# Mutations in a helical minibinder against an antitermination protein

The starting design is a 92-residue helical minibinder that lays its first helix across an antitermination protein, with its second helix alongside. Every structure and binding effect here is computed, not measured.

Target sequence: MRETKDILTAWKNTRILKRMGTEYPSKSAGIEGAPRDFDFRQYLTEEEAQIVDNAVLTLKADNVEHWAILTSFYLREISCSKQARILGKQTTEITKILLAAECFVRGHIIELFPKVA

Starting binder: SNLSPEEADELEDKEDLLWIVLALIEGVADAIANSKLSPGEIAAFQRRMRRIQRLAASLPEEAEAQKALFERKIARVMRRLDKLVKDFRAAQ

In the middle of helix 1, binder Leu17, Trp19, Ile20, Ala23, Leu24 and Val28 cover a target surface that includes Val64, Trp67, Ala68, Ile78 and Ile86. At one end, binder Glu12, Asp13, Glu15 and Asp16 form salt bridges with a basic patch of target Arg76, Lys82 and Arg85. At the other, binder Asp30 pairs with target Lys60.

Each design is compared with the parent sequence, meaning the best design up to that point.

## The middle of helix 1 and its surroundings

The first design is Ala23→Leu, where the binder's alanine rests against target Trp67. On a quick pass, the prediction looks binding-neutral, so the parent sequence stays. Leucine also reaches target Ala68, while binder Glu12 loses its salt bridge to target Lys82. There seems to be room for a larger side chain, with no net benefit here.

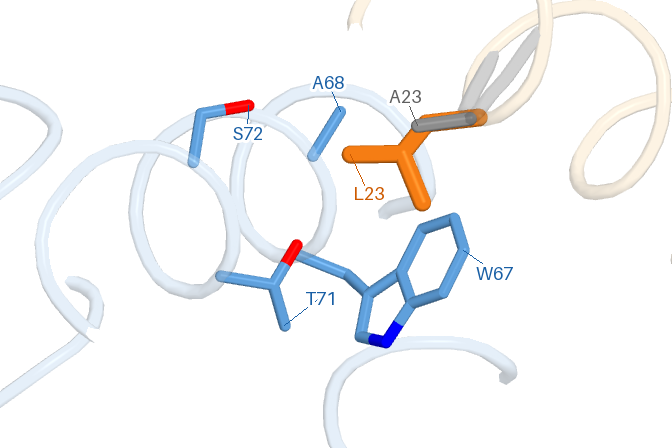
Ala23→Leu beside target Trp67, Ala68, Thr71 and Ser72, with the old side chain gray, the new one orange and target residues blue. Here and below, any dashes link polar atoms that lie close in one sampled model; the discussion ignores those that don't recur across predictions.

Next come Asp16→Gly and Leu55→Ala together. Binder Asp16 bridges target Arg76 and Lys82 and lies against Ile78, while Leu55, on helix 2, grazes target Ile86 and Leu87. The computed verdict is a badly impaired binder, with no reliable placement on the target. Glycine removes a well-paired charge and favors helices poorly, but this design cannot separate the two mutations.

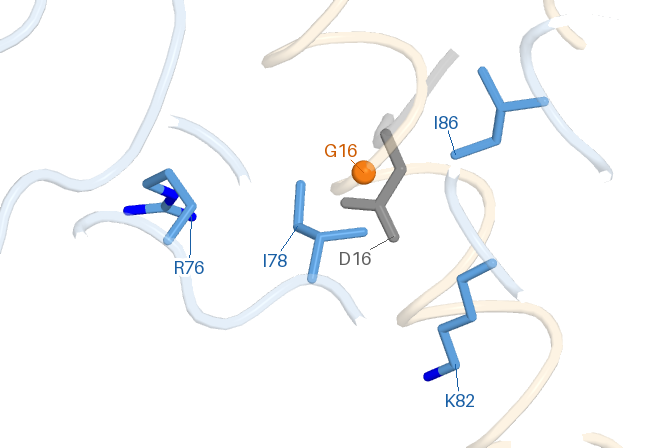
Asp16→Gly with target Arg76, Ile78, Lys82 and Ile86.

Trp19→Leu replaces the binder ring that lies over target Thr71, Ser72 and Arg76. This variant is predicted to be a much weaker binder than the parent sequence. No trustworthy complex emerges. My inference is that leucine cannot replace a broad aromatic face, which suits the flat end of an arginine.

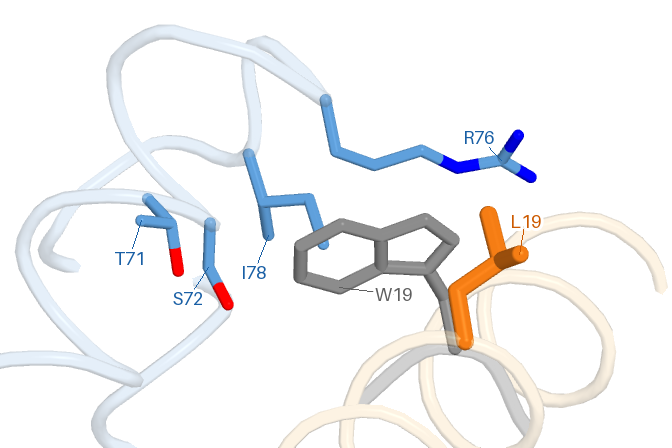
Trp19→Leu laid onto the parent's pose, with target Thr71, Ser72, Arg76 and Ile78.

Val28→Ile adds a carbon where the binder meets target Val64. Relative to the parent sequence, it is expected to bind about the same, and it is not kept. Isoleucine sits against that same valine, as one might expect from a swap between similar branched hydrocarbons.

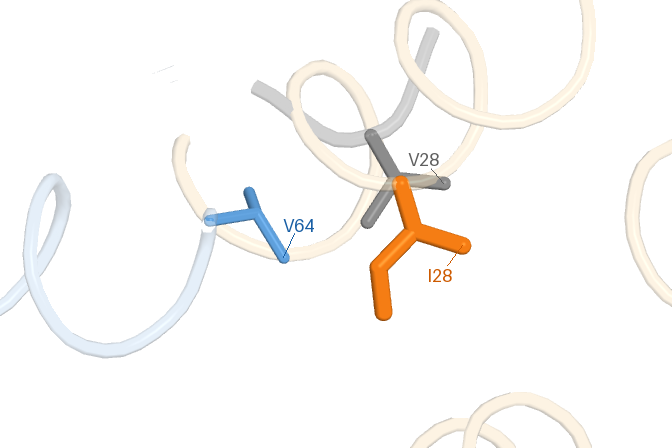
Val28→Ile next to target Val64.

Ile20→Asp changes the binder residue nestled against target Ile78 and Ile86. After this mutation, the binder is predicted to hold on far more loosely than the parent sequence. Its position becomes uncertain, probably because burying a carboxylate between hydrophobic side chains strips away its water and offers little in return.

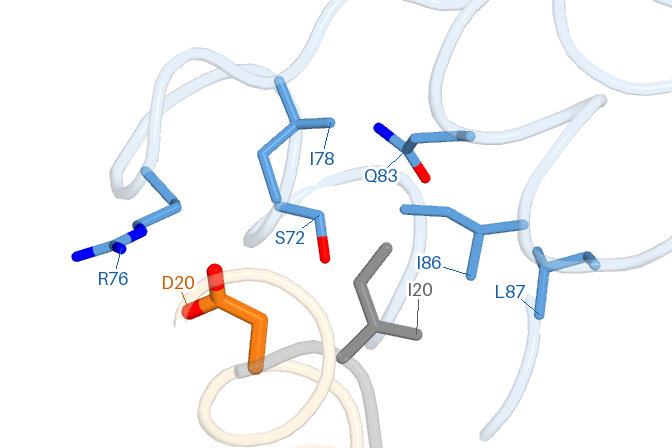
Ile20→Asp laid onto the parent's pose, with target residues including Ile78, Gln83, Ile86 and Leu87.

## Helix 2 and the surface around target Val64

Leu55→Ala now comes alone, shortening the binder side chain that skims target Ile86 and Leu87. The way I read the prediction, it is a large loss for binding, with no dependable bound arrangement. Such light contacts don't explain that, though Leu55 may brace the binder's helices. This mutation could also account for the earlier double mutant, leaving the cost of Asp16→Gly unknown.

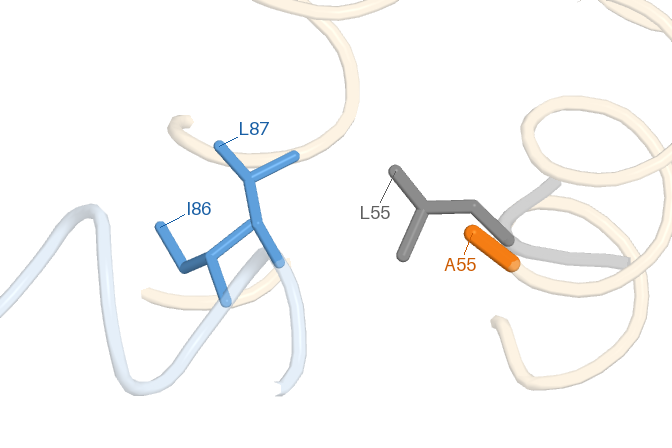
Leu55→Ala laid onto the parent's pose, near target Ile86 and Leu87.

Arg48→Asn alters a helix 2 residue that leans on target Val64. At a glance, it seems to hurt predicted binding. Asparagine makes no lasting contact with the target, which suggests that arginine's reach, and perhaps its charge, is useful from this helix.

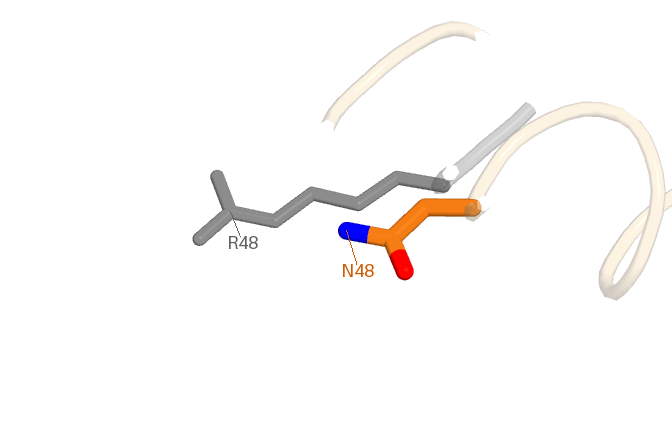
Arg48→Asn with the old binder laid onto the new pose and no target residue close enough to draw.

Val28→His puts an imidazole ring where the binder's valine meets target Val64. The computed verdict is a greatly improved binder, and it becomes the parent sequence. Histidine still lies against Val64, and binder Glu12 loses its bridge to target Lys82, so these contacts don't explain the gain. The flat, partly polar ring may fit this edge better than valine or isoleucine. In this complex, binder Arg48 pairs with target Glu65.

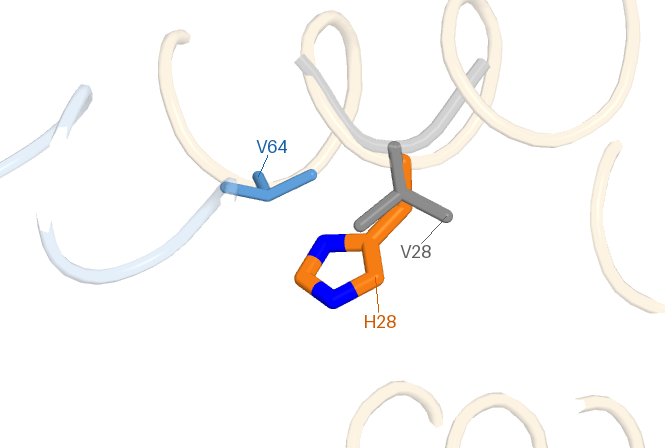
Val28→His next to target Val64.

Arg48→Tyr swaps that partner of target Glu65 for a neutral aromatic residue. This variant is modelled as a far weaker binder than the parent sequence. The binder shifts, leaving tyrosine just brushing target Ile86. Binder Asp30 loses target Lys60, while binder Glu12 and Asp16 form bridges to target Lys27. The arginine's charge pairing may help keep the binder in register.

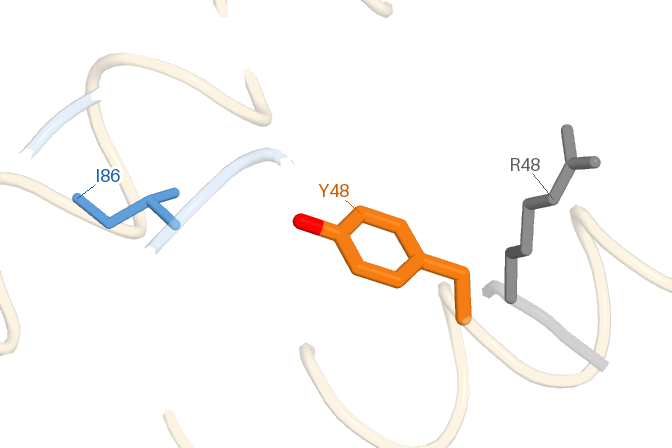
Arg48→Tyr near target Ile86, with the old binder laid onto the new pose.

His28→Ala trims the binder's ring beside target Val64 to a methyl group. Relative to the parent sequence, it is expected to bind much worse. Alanine has no consistent target contact, and new packing of binder Ile20 on target Leu87 and binder Ala23 on target Ala68 does not compensate. Position 28 apparently needs enough bulk to reach Val64.

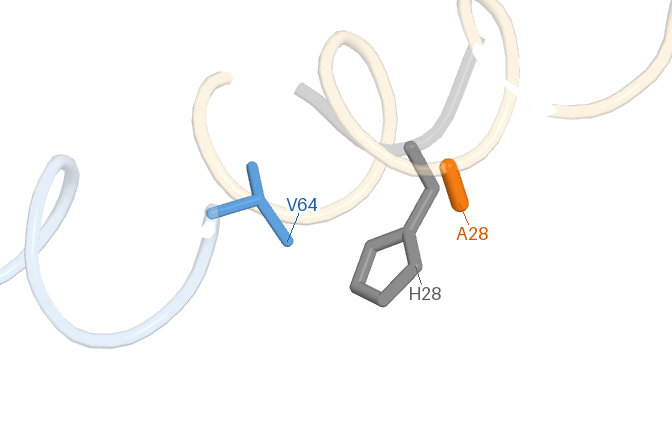
His28→Ala next to target Val64.

## The acidic end and central face of helix 1

Glu12→Gln neutralizes a binder residue that, in the parent sequence, only grazes target Lys82. After this mutation, the binder is predicted to hold on about as tightly, and Glu12 stays. Glutamine lightly touches target Arg76 and Lys82. The charge here looks dispensable, consistent with a salt bridge that comes and goes between designs.

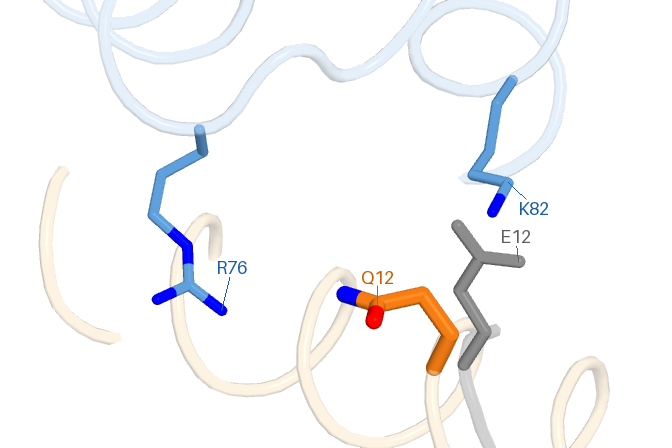
Glu12→Gln with target Arg76 and Lys82.

Leu24→Ala shortens the binder side chain covering target Ala68. As I see it, this is a large predicted loss for binding, and the binder finds no convincing seat. Because the target's alanine is so small, the binder probably has to supply the bulk that fills this space.

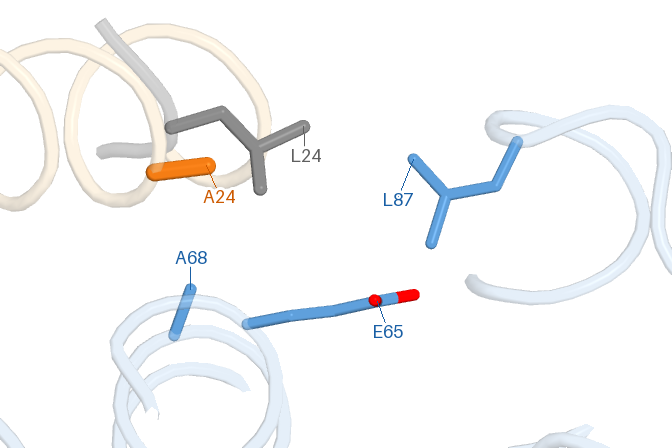
Leu24→Ala with target Glu65, Ala68 and Leu87.

Trp19→Tyr and Ala23→Leu come as a pair. In the parent sequence, binder Trp19 hydrogen-bonds to target Ser72 and lies against Ser72, Arg76 and Ile78, while binder Ala23 touches target Trp67. On a quick pass, the pair seems to help predicted binding, and both mutations are carried forward.

Tyrosine keeps the packing on target Ser72 and Arg76 without the hydrogen bond, and leucine spreads across target Trp67, Ala68 and Thr71. A smaller ring may complement a larger neighbor one turn away. Still, Ala23→Leu is neutral in an earlier background and Trp19→Tyr is never tried alone, so neither gets individual credit.

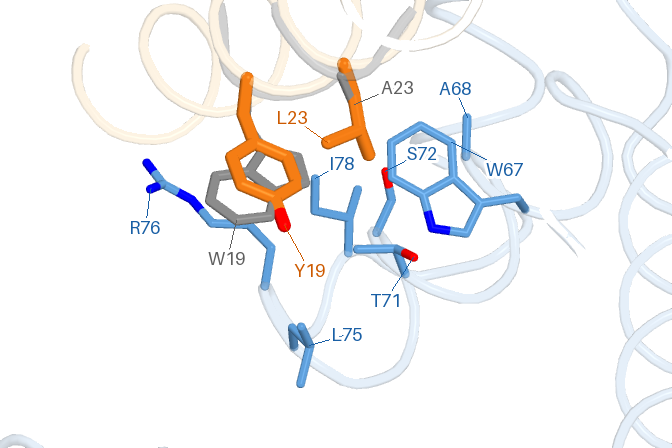
Trp19→Tyr and Ala23→Leu with target residues including Trp67, Ala68, Thr71, Ser72 and Arg76.

## The charged rim at target Arg76 and Glu65

Glu15→Asp shortens a binder acid that forms a salt bridge with target Arg76. The computed verdict is an impaired binder. Aspartate hardly reaches the arginine, so the same charge seems less useful on a side chain one methylene shorter.

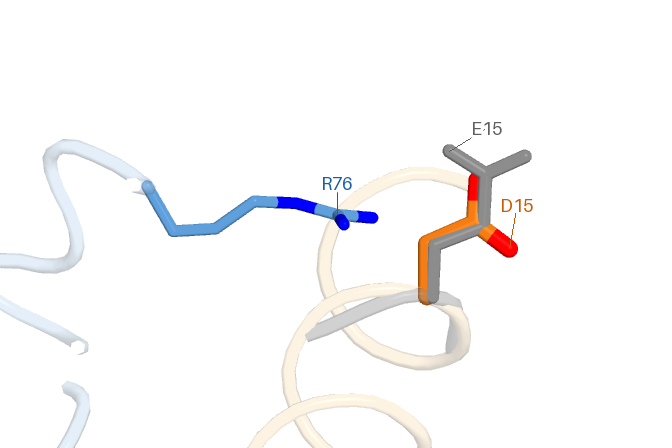
Glu15→Asp next to target Arg76.

The next design combines Glu15→Trp and Arg48→His. Binder Glu15 pairs with target Arg76, and binder Arg48 now rests against target Glu65. This variant is predicted to be a much weaker binder than the parent sequence. Tryptophan only skims Arg76, and histidine stays against Glu65, but binder Arg51 loses its bridge to that glutamate. Lost charge pairing is a plausible cause, though either mutation could contribute.

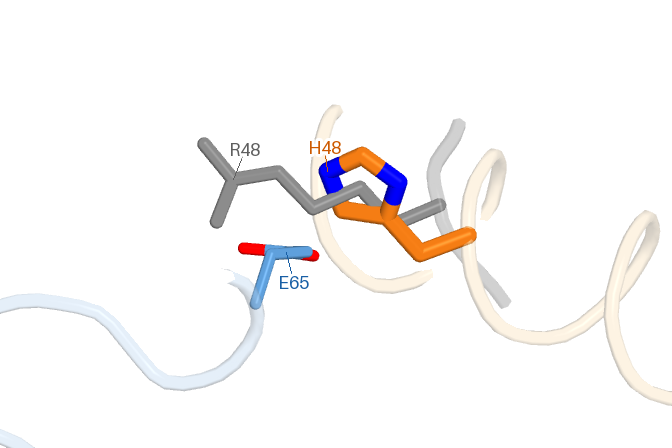
Arg48→His next to target Glu65.

Glu15→Trp alone replaces the binder's partner for target Arg76 and leaves Arg48 in place. Relative to the parent sequence, it is expected to bind far worse. Tryptophan again makes only glancing contact with Arg76, and binder Arg48 and Arg51 both lose their hold on target Glu65. This mutation suffices for a large drop, perhaps because its bulk disturbs the binder's seating, so the effect of Arg48→His remains open.

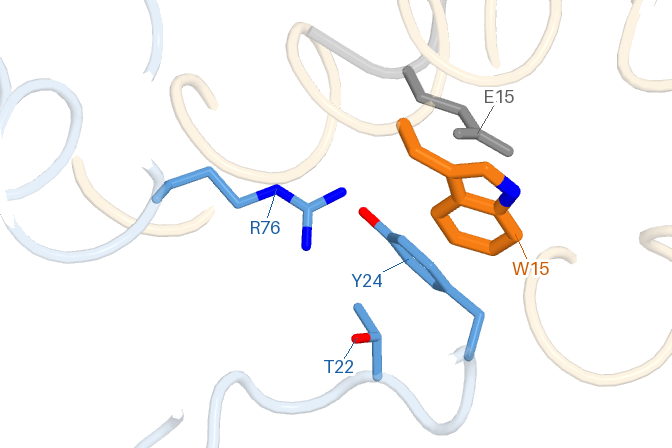
Glu15→Trp with target Thr22, Tyr24 and Arg76.

## Around the central face and out to helix 3

Gly27→Met adds a long side chain where the binder passes close to target Lys60, Val64 and Trp67, scarcely touching them. After this mutation, the modelled binder holds on far more loosely than the parent sequence and has no well-defined position. Glycine probably allows a close approach that methionine obstructs.

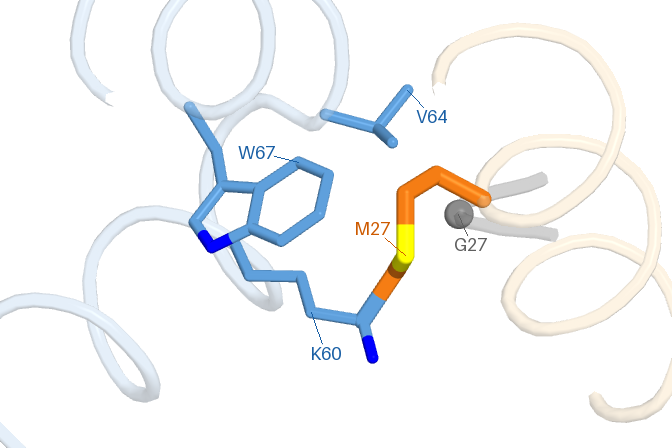
Gly27→Met with target Lys60, Val64 and Trp67.

Tyr19→Glu and Arg48→Tyr change the binder's ring over target Ser72 and Arg76 and its arginine against target Glu65. I read the prediction as a large loss for binding, with no reliable complex to inspect. Glutamate could in principle pair with Arg76, but it lacks the ring's packing surface. Since Arg48→Tyr is damaging alone in an earlier background, the glutamate's share is unclear.

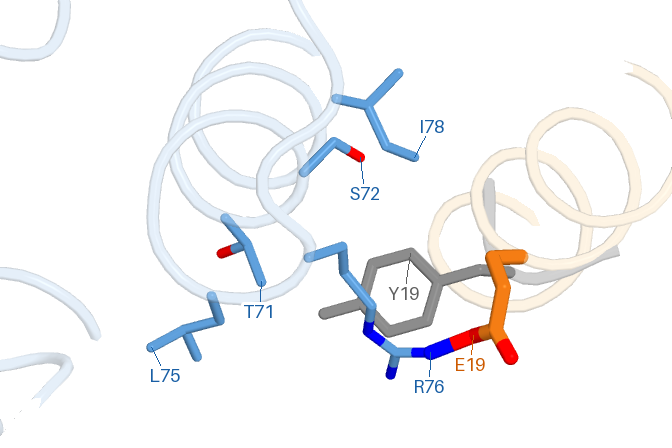
Tyr19→Glu with target Thr71, Ser72, Leu75, Arg76 and Ile78.

Lys67→Pro changes a residue in the binder's helix 3 that makes no sustained contact with the target. On a quick pass, it seems to help predicted binding, and it is kept. Proline also stays clear of the target, yet the interface adjusts. Binder Ile20 gains packing on target Ser72 and Leu87, and binder Glu12 regains its bridge to target Lys82. Meanwhile, binder Glu15 loses its bridge to target Arg76, and binder Asp16 and Arg48 lose packing on target Lys82 and Glu65, respectively.

The effect looks indirect. Proline restricts the backbone and might alter how the helices sit together, but the contacts don't establish a cause.

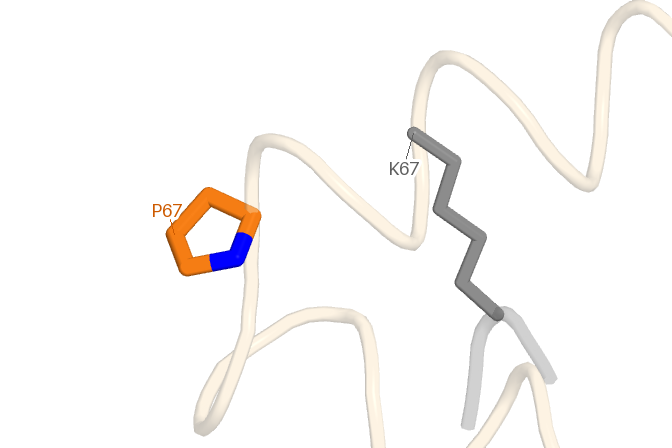
Lys67→Pro with the old binder laid onto the new pose and no target residue close enough to draw.

## The whole interface

The best design overall carries Trp19→Tyr, Ala23→Leu, Val28→His and Lys67→Pro. It is predicted to bind far better than the start, with a confidently modelled interface.

Final binder: SNLSPEEADELEDKEDLLYIVLLLIEGHADAIANSKLSPGEIAAFQRRMRRIQRLAASLPEEAEAQPALFERKIARVMRRLDKLVKDFRAAQ

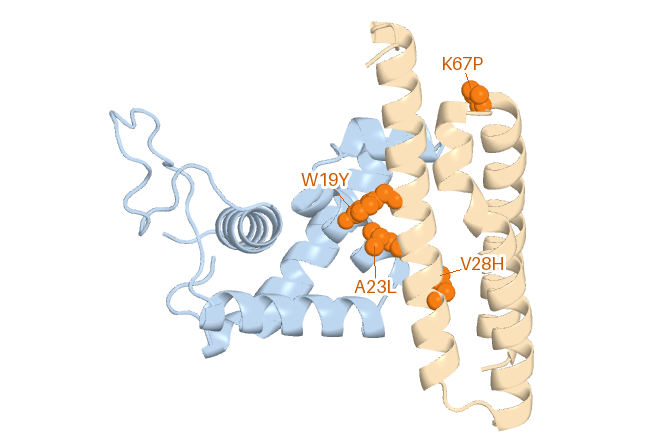
The final complex, with the target pale blue, the binder pale orange and side chains that differ from the start shown as orange spheres.

The predictions favor a helix with a hydrophobic center. On the binder, that means an aromatic ring at 19 over target Ser72 and Arg76, isoleucine at 20 against target Ile78 and Leu87, and leucine at 24 over target Ala68. Leucine at 23, covering target Trp67, is favored in combination with Tyr19. Further along, the predictions prefer glycine at binder position 27 and histidine at 28, next to target Val64.

Around that center, the favored design matches the target's charges. Binder Asp13 and Asp16 face the basic patch of target Arg76, Lys82 and Arg85, binder Glu26 and Asp30 pair with target Lys60, and binder Arg89 pairs with target Glu65, though none of these is tested alone. The charge at binder position 12 appears optional. Binder Glu15, Arg48 and Leu55 fare better than their tested replacements, and Pro67 better than lysine, even though none is a main contact in the final complex.

The binder changes to avoid, going by the predictions, are burying a charge at 20, replacing the ring at 19 with leucine, cutting 24, 28 or 55 down to alanine, crowding 27, shortening or greatly enlarging Glu15, and trading Arg48 for asparagine or tyrosine.